# Substitutions in a minibinder against an Eggerthella OB-fold protein

The target is an OB-fold protein from Eggerthella.

Target sequence: MVYHAWKYDDPSLSYNSYTVADLLNELEGNAMRAKDAHKNELVQLKGYIAGFDASGSYVTVGTSDRWSFDDVRCDIETDEQKAILSDHSVGDYICLQGKITMVGELLGYSMDIHRIL

Starting binder sequence: SKEIEKLEKEVEEKFYEEARKVLEEKAEPLQVQVMREAMSKGKLDNKEGLKKVIEENNLSEKEAKELKKKSKEFVKENLEPLYEDVEEEVLKEN

All structures and outcomes here are computed predictions, with no binding measurements behind them.

## Phe15 to Asp

Changing the binder's Phe15 to Asp, in helix 1, is strongly disfavored by the calculation. Phe15 rests against target Trp67, whereas the Asp candidate cannot be placed reliably on the target at all. A short, charged side chain is probably a poor substitute for an aromatic ring here, since it covers little of the tryptophan and is costly to shield from water. The starting design remains the current lead.

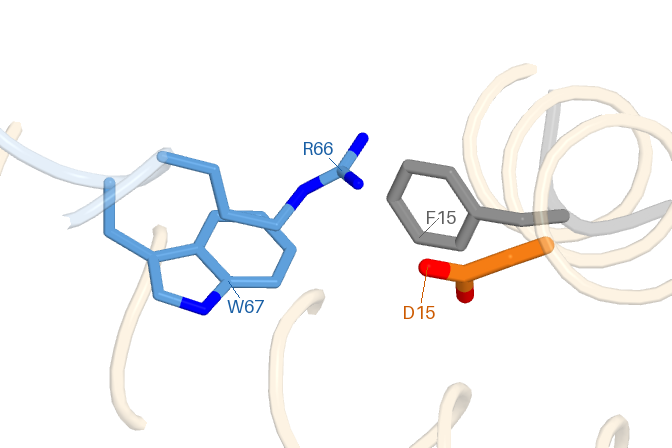
Phe15 to Asp laid onto the earlier design's pose, with the old side chain in gray, the new one in orange, and target Arg66 and Trp67 in blue. Only one of the repeated predictions is pictured each time, with dashes for its possible hydrogen bonds; some don't hold up in repeat predictions, and the text doesn't count them.

## Lys68 to Ser

With Lys68 to Ser in helix 4, the candidate is expected to be a much weaker binder. Lys68 forms a salt bridge with target Asp70 and hydrogen bonds to the backbone of target Glu105 and Leu106, linking two loops. Serine only grazes Leu106 and seems too short to do the same job. New hydrogen bonds from binder Asn46 and Lys47 do not compensate, so Lys68 stays.

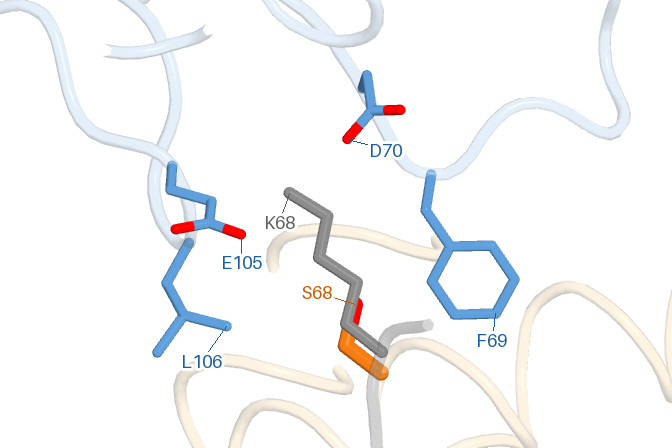
Lys68 to Ser, with target Phe69, Asp70, Glu105 and Leu106.

## Lys65 to Glu

Lys65 to Glu, also in helix 4, is neither favored nor disfavored by the calculation. The lysine lies against target Glu105 and Leu106 and pairs with the charge of Glu105. Glutamate gives up those contacts and puts two negative charges close together. That this costs so little suggests the salt bridge is dispensable, perhaps because water screens it. The current lead is unchanged.

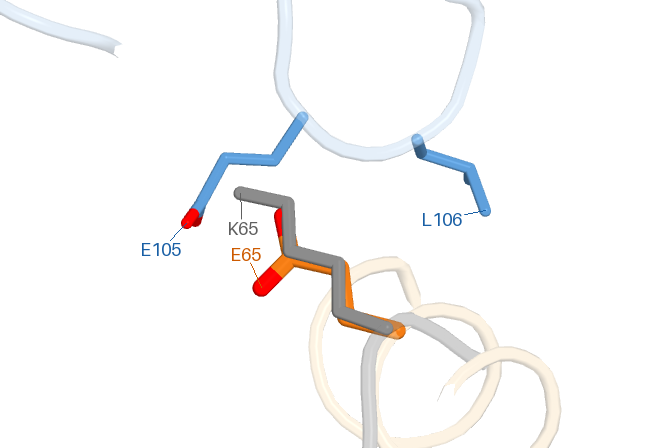
Lys65 to Glu, beside target Glu105 and Leu106.

## Ser71 to Leu

The candidate carrying Ser71 to Leu is expected to bind about as well as the current lead. Both side chains touch target Phe69 from helix 4, and the larger, more hydrophobic leucine finds no new partner. The substitution is not kept.

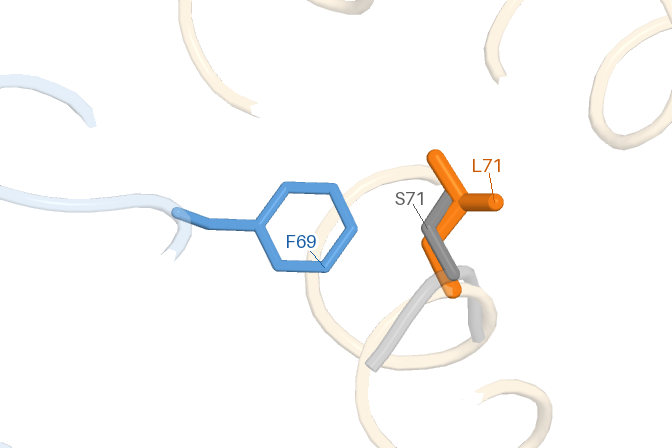
Ser71 to Leu, next to target Phe69.

## Val34 to Tyr

Val34 to Tyr, in helix 2, is disfavored by the calculation. Valine hardly reaches target Phe69, while tyrosine sits against it. Binder Lys47 and Glu48 also gain contacts, but Asn46 loses its hydrogen bond to the target Trp67 backbone, and Leu50 and Leu79 come away from target Phe69 and Trp67, respectively. The bulky ring may win its contact by shifting the binder out of a better fit. Val34 stays.

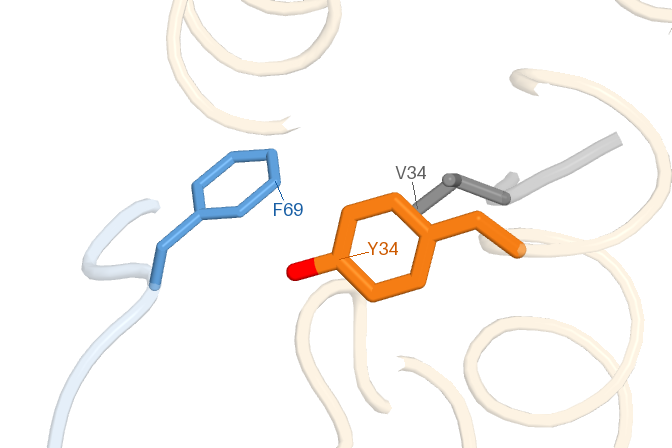
Val34 to Tyr near target Phe69, with the old binder laid onto the new pose.

## Ile54 to Ala, Leu79 to Val and Glu80 to Phe

Combining Ile54 to Ala, Leu79 to Val and Glu80 to Phe is expected to give a far weaker binder. In the current lead, Ile54 in helix 3 brushes target Leu106, while Leu79 and Glu80 in helix 4 lie against target Trp67. The candidate has no dependable bound arrangement to inspect. Shrinking two hydrophobic residues could loosen the packing, but the blame cannot be divided, and all three substitutions are dropped.

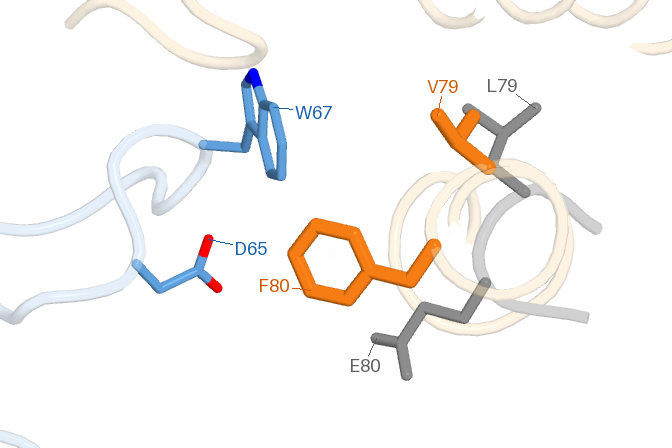
Glu80 to Phe and Leu79 to Val, with target Asp65 and Trp67.

## Phe15 to Trp, Asn46 to Lys and Lys47 to Arg

Together, Phe15 to Trp, Asn46 to Lys and Lys47 to Arg are disfavored by the calculation. Trp15 keeps the contact with target Trp67. In helix 3, Lys46 hydrogen bonds to the target backbone at Arg66 and Ser68 instead of Trp67. Arg47 abandons the salt bridge with target Asp71 and reaches target Arg73, Leu107, Tyr109 and Ser110.

As with Val34 to Tyr, binder Leu50 and Leu79 lose their hold on the target's aromatic rings. The new polar contacts may not repay that loss, though no single substitution is isolated. None is carried forward.

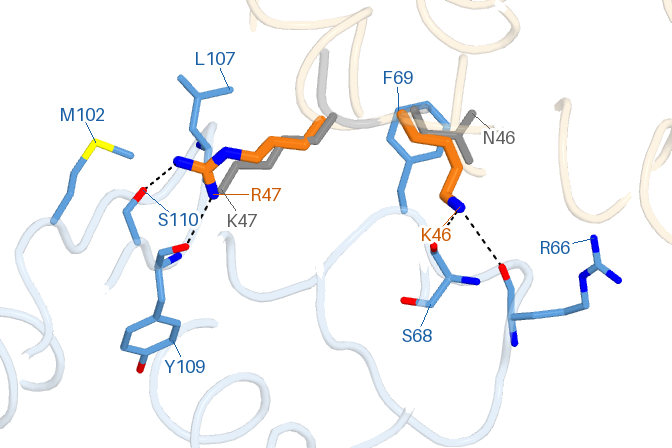
Lys47 to Arg and Asn46 to Lys, with the old binder laid onto the new pose, among target Arg66, Ser68, Phe69, Leu107, Tyr109 and Ser110.

## Asn46 to Phe

Asn46 to Phe is expected to make a stronger binder. Asparagine touches target Phe69 and hydrogen bonds to the backbone of target Trp67. Phenylalanine gives up that bond and nestles against both aromatic residues, which probably buries more of this hydrophobic loop.

Binder Leu44, Lys47 and Lys68 also gain packing against target Arg66, Leu107 and Phe69, respectively. The gain comes despite lost salt bridges from binder Glu12 and Lys72 and a lost contact from Leu50. This candidate becomes the current lead.

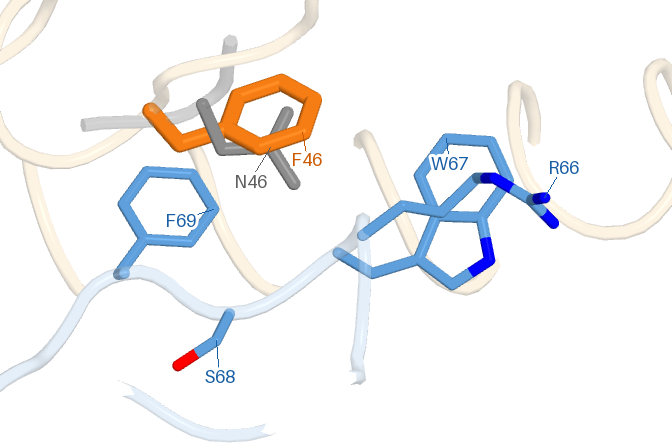
Asn46 to Phe, with target Arg66, Trp67, Ser68 and Phe69.

## Phe46 to Ala, Lys47 to Met and Glu80 to Arg

The set of Phe46 to Ala, Lys47 to Met and Glu80 to Arg is disfavored by the calculation. Ala46 still touches target Trp67 and Phe69, but has only a methyl group to offer. Met47 loses the salt bridge to target Asp71 and lies against target Phe69 and Leu107, while Arg80 adds a salt bridge to target Asp65. Removing the ring at position 46 is a plausible cause, although it is not tested alone. The current lead stands.

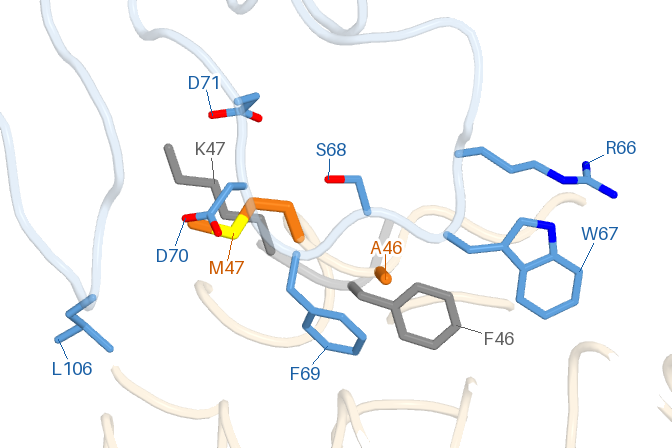
Lys47 to Met and Phe46 to Ala, with target Arg66 through Asp71 and Leu106.

## Leu79 to Tyr

Changing Leu79 to Tyr in helix 4 is expected to yield a weaker binder. In the current lead, leucine only skims target Trp67, and tyrosine makes fuller contact. However, binder Leu44 loses its packing with target Arg66, as does Lys68 with target Phe69. The added bulk may disturb the fit elsewhere, and Leu79 is retained.

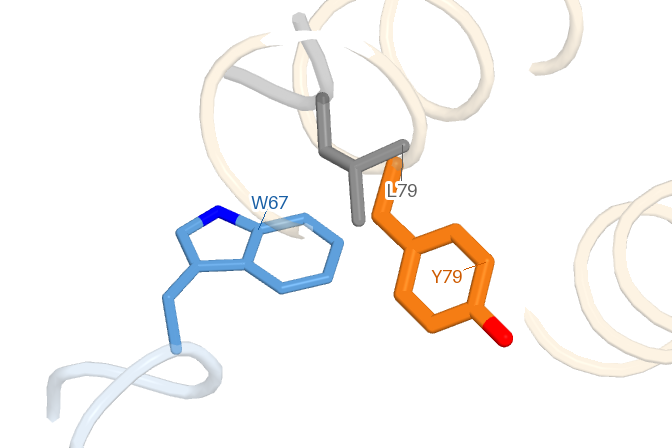
Leu79 to Tyr, beside target Trp67.

## Lys47 to Pro

Lys47 to Pro is favored by the calculation. Lysine makes a salt bridge with target Asp71 and a hydrogen bond to the backbone of target Leu107. Proline makes neither, but fits along the target loop from Ser68 through Asp71.

Position 47 is near the start of helix 3, where proline is usually well tolerated. Its compact ring may both stiffen the backbone and match the loop's shape. The candidate becomes the current lead, carrying Phe46 and Pro47, although binder Asp45 now sits near the like charge of target Asp71.

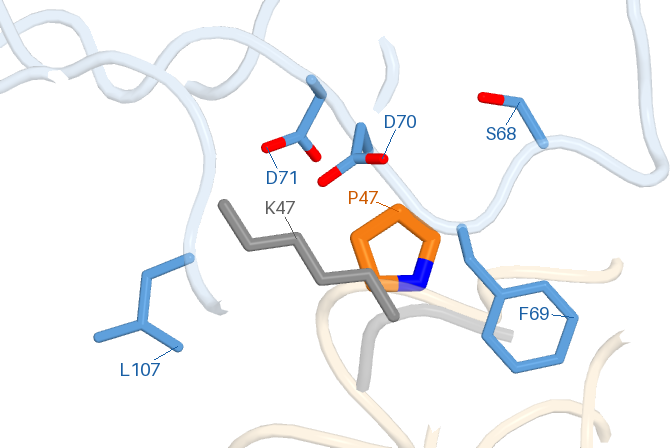
Lys47 to Pro, with target Ser68, Phe69, Asp70, Asp71 and Leu107.

## Pro47 to Leu

With Pro47 to Leu, the design is expected to be a weaker binder. Leucine keeps contact with target Phe69 and Asp70 but loses Ser68 and Asp71. This suggests that proline contributes through shape or rigidity, which hydrophobicity alone cannot supply. Pro47 stays.

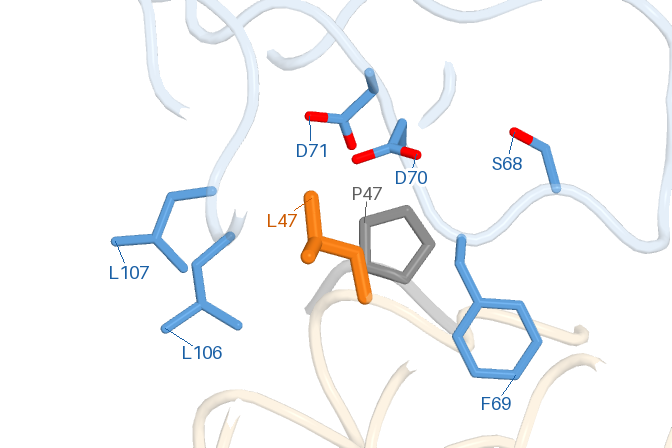
Pro47 to Leu, with target Ser68 through Asp71, Leu106 and Leu107.

## Tyr83 to Trp

Tyr83 to Trp, in helix 4, leaves predicted binding essentially unchanged. Either ring lies against target Arg66 and Trp67, so both appear to suit the site. Binder Lys51 moves away from target Arg73 to pair with target Asp71 and touch Leu107, without an evident net benefit. The current lead keeps Tyr83.

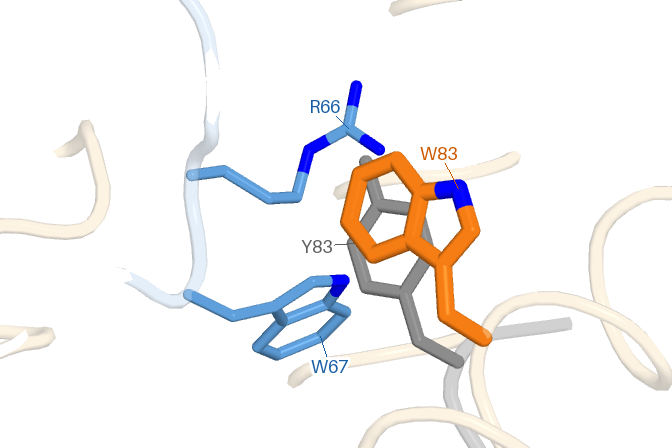
Tyr83 to Trp, with target Arg66 and Trp67.

## Leu44 to Ile, Phe46 to Asn and Pro47 to Lys

Making Leu44 to Ile, Phe46 to Asn and Pro47 to Lys at once is heavily disfavored by the calculation. Ile44, in the loop before helix 3, keeps contact with target Trp67 but loses Arg66. Asn46 returns to hydrogen bonding with the Trp67 backbone instead of packing against that residue, and Lys47 lacks proline's contact with target Ser68. Undoing both earlier gains is the likeliest explanation, though a role for Ile44 cannot be excluded. The candidate is discarded.

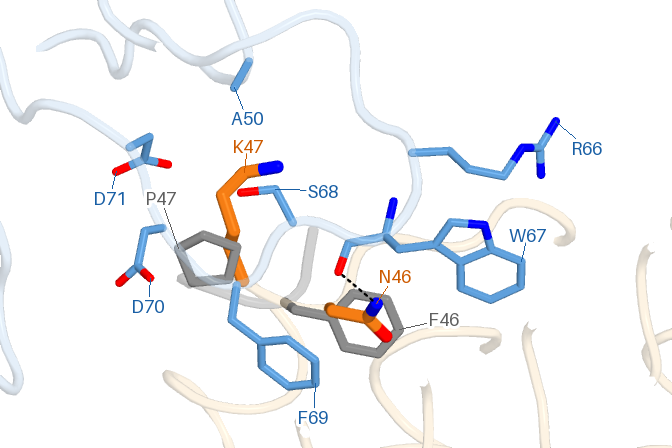
Pro47 to Lys and Phe46 to Asn, with target Ala50 and Arg66 through Asp71.

## Pro47 to Glu, Lys51 to Arg and Leu79 to Phe

The candidate with Pro47 to Glu, Lys51 to Arg and Leu79 to Phe is expected to be a much weaker binder. Glu47 replaces proline's close fit with a negative charge near target Asp71. Arg51 avoids the lysine's proximity to target Arg73 but finds no lasting partner, and Phe79 meets target Trp67 as leucine does. The contacts point toward position 47, without separating its effect from the others. The current lead is retained.

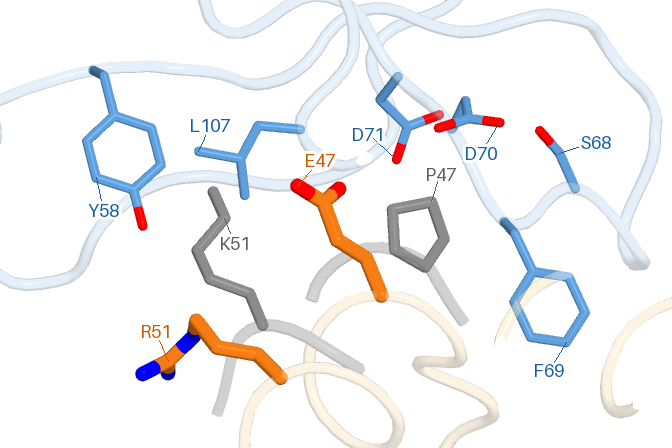
Pro47 to Glu and Lys51 to Arg, with target Tyr58, Ser68 through Asp71 and Leu107.

## Leu44 to Ile, Asp45 to Asn and Tyr83 to Trp

The combination of Leu44 to Ile, Asp45 to Asn and Tyr83 to Trp is favored by the calculation. Ile44 has only glancing contact with target Arg66 and Trp67, less than leucine has, while Trp83 stays against both. In the binder's loop, Asn45 removes the negative charge near target Asp71 and hydrogen bonds to the backbone of target Ala50. Binder Lys51 and Lys72 gain salt bridges with target Asp71 and Glu28, respectively.

Since Tyr83 to Trp is neutral alone and Ile44 loses packing, Asn45 is a plausible contributor, but it is never tested by itself. All three substitutions are kept.

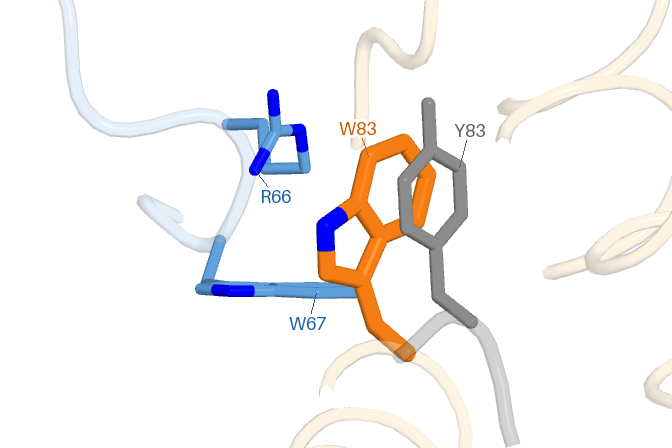
Tyr83 to Trp in this combination, with target Arg66 and Trp67.

## The final design and what this target wants

The best design carries Leu44 to Ile, Asp45 to Asn, Asn46 to Phe, Lys47 to Pro and Tyr83 to Trp. It is expected to be a much stronger binder than the starting design, and its interface is predicted with confidence.

Final binder sequence: SKEIEKLEKEVEEKFYEEARKVLEEKAEPLQVQVMREAMSKGKINFPEGLKKVIEENNLSEKEAKELKKKSKEFVKENLEPLWEDVEEEVLKEN

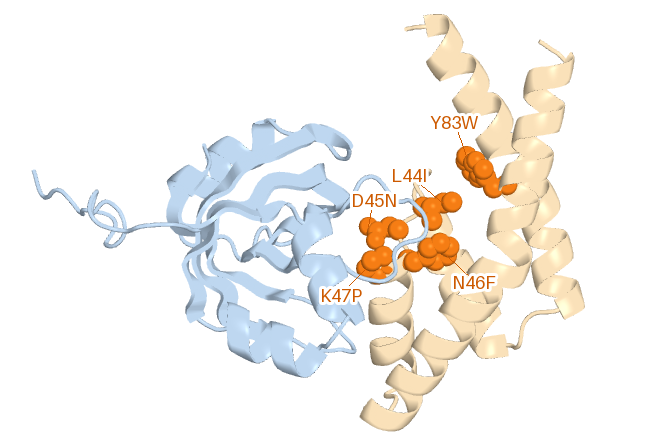
The whole final complex, with the target in pale blue, the binder in pale orange and the side chains that differ from the start as orange spheres.

The predictions favor a binder that closely surrounds the target loop from Arg66 to Asp71, especially Trp67 and Phe69. On the binder, that means phenylalanine at 15 and 46, proline at 47, and tyrosine or tryptophan at 83, with Val75 also touching both target rings. They favor a long, positive side chain at 68, where lysine joins target Asp70 to the backbone of Glu105 and Leu106. Neutral Asn45 is favored as part of a combination, while positions 65 and 71 tolerate the substitutions tried.

The predictions argue against aspartate at binder position 15, serine at 68, leucine at 47 and bulky tyrosines at 34 or 79. Less directly, they discourage acidic side chains near target Asp71. Extra contacts are no guarantee of improvement, and close packing on the aromatic loop can be worth the loss of a hydrogen bond or salt bridge.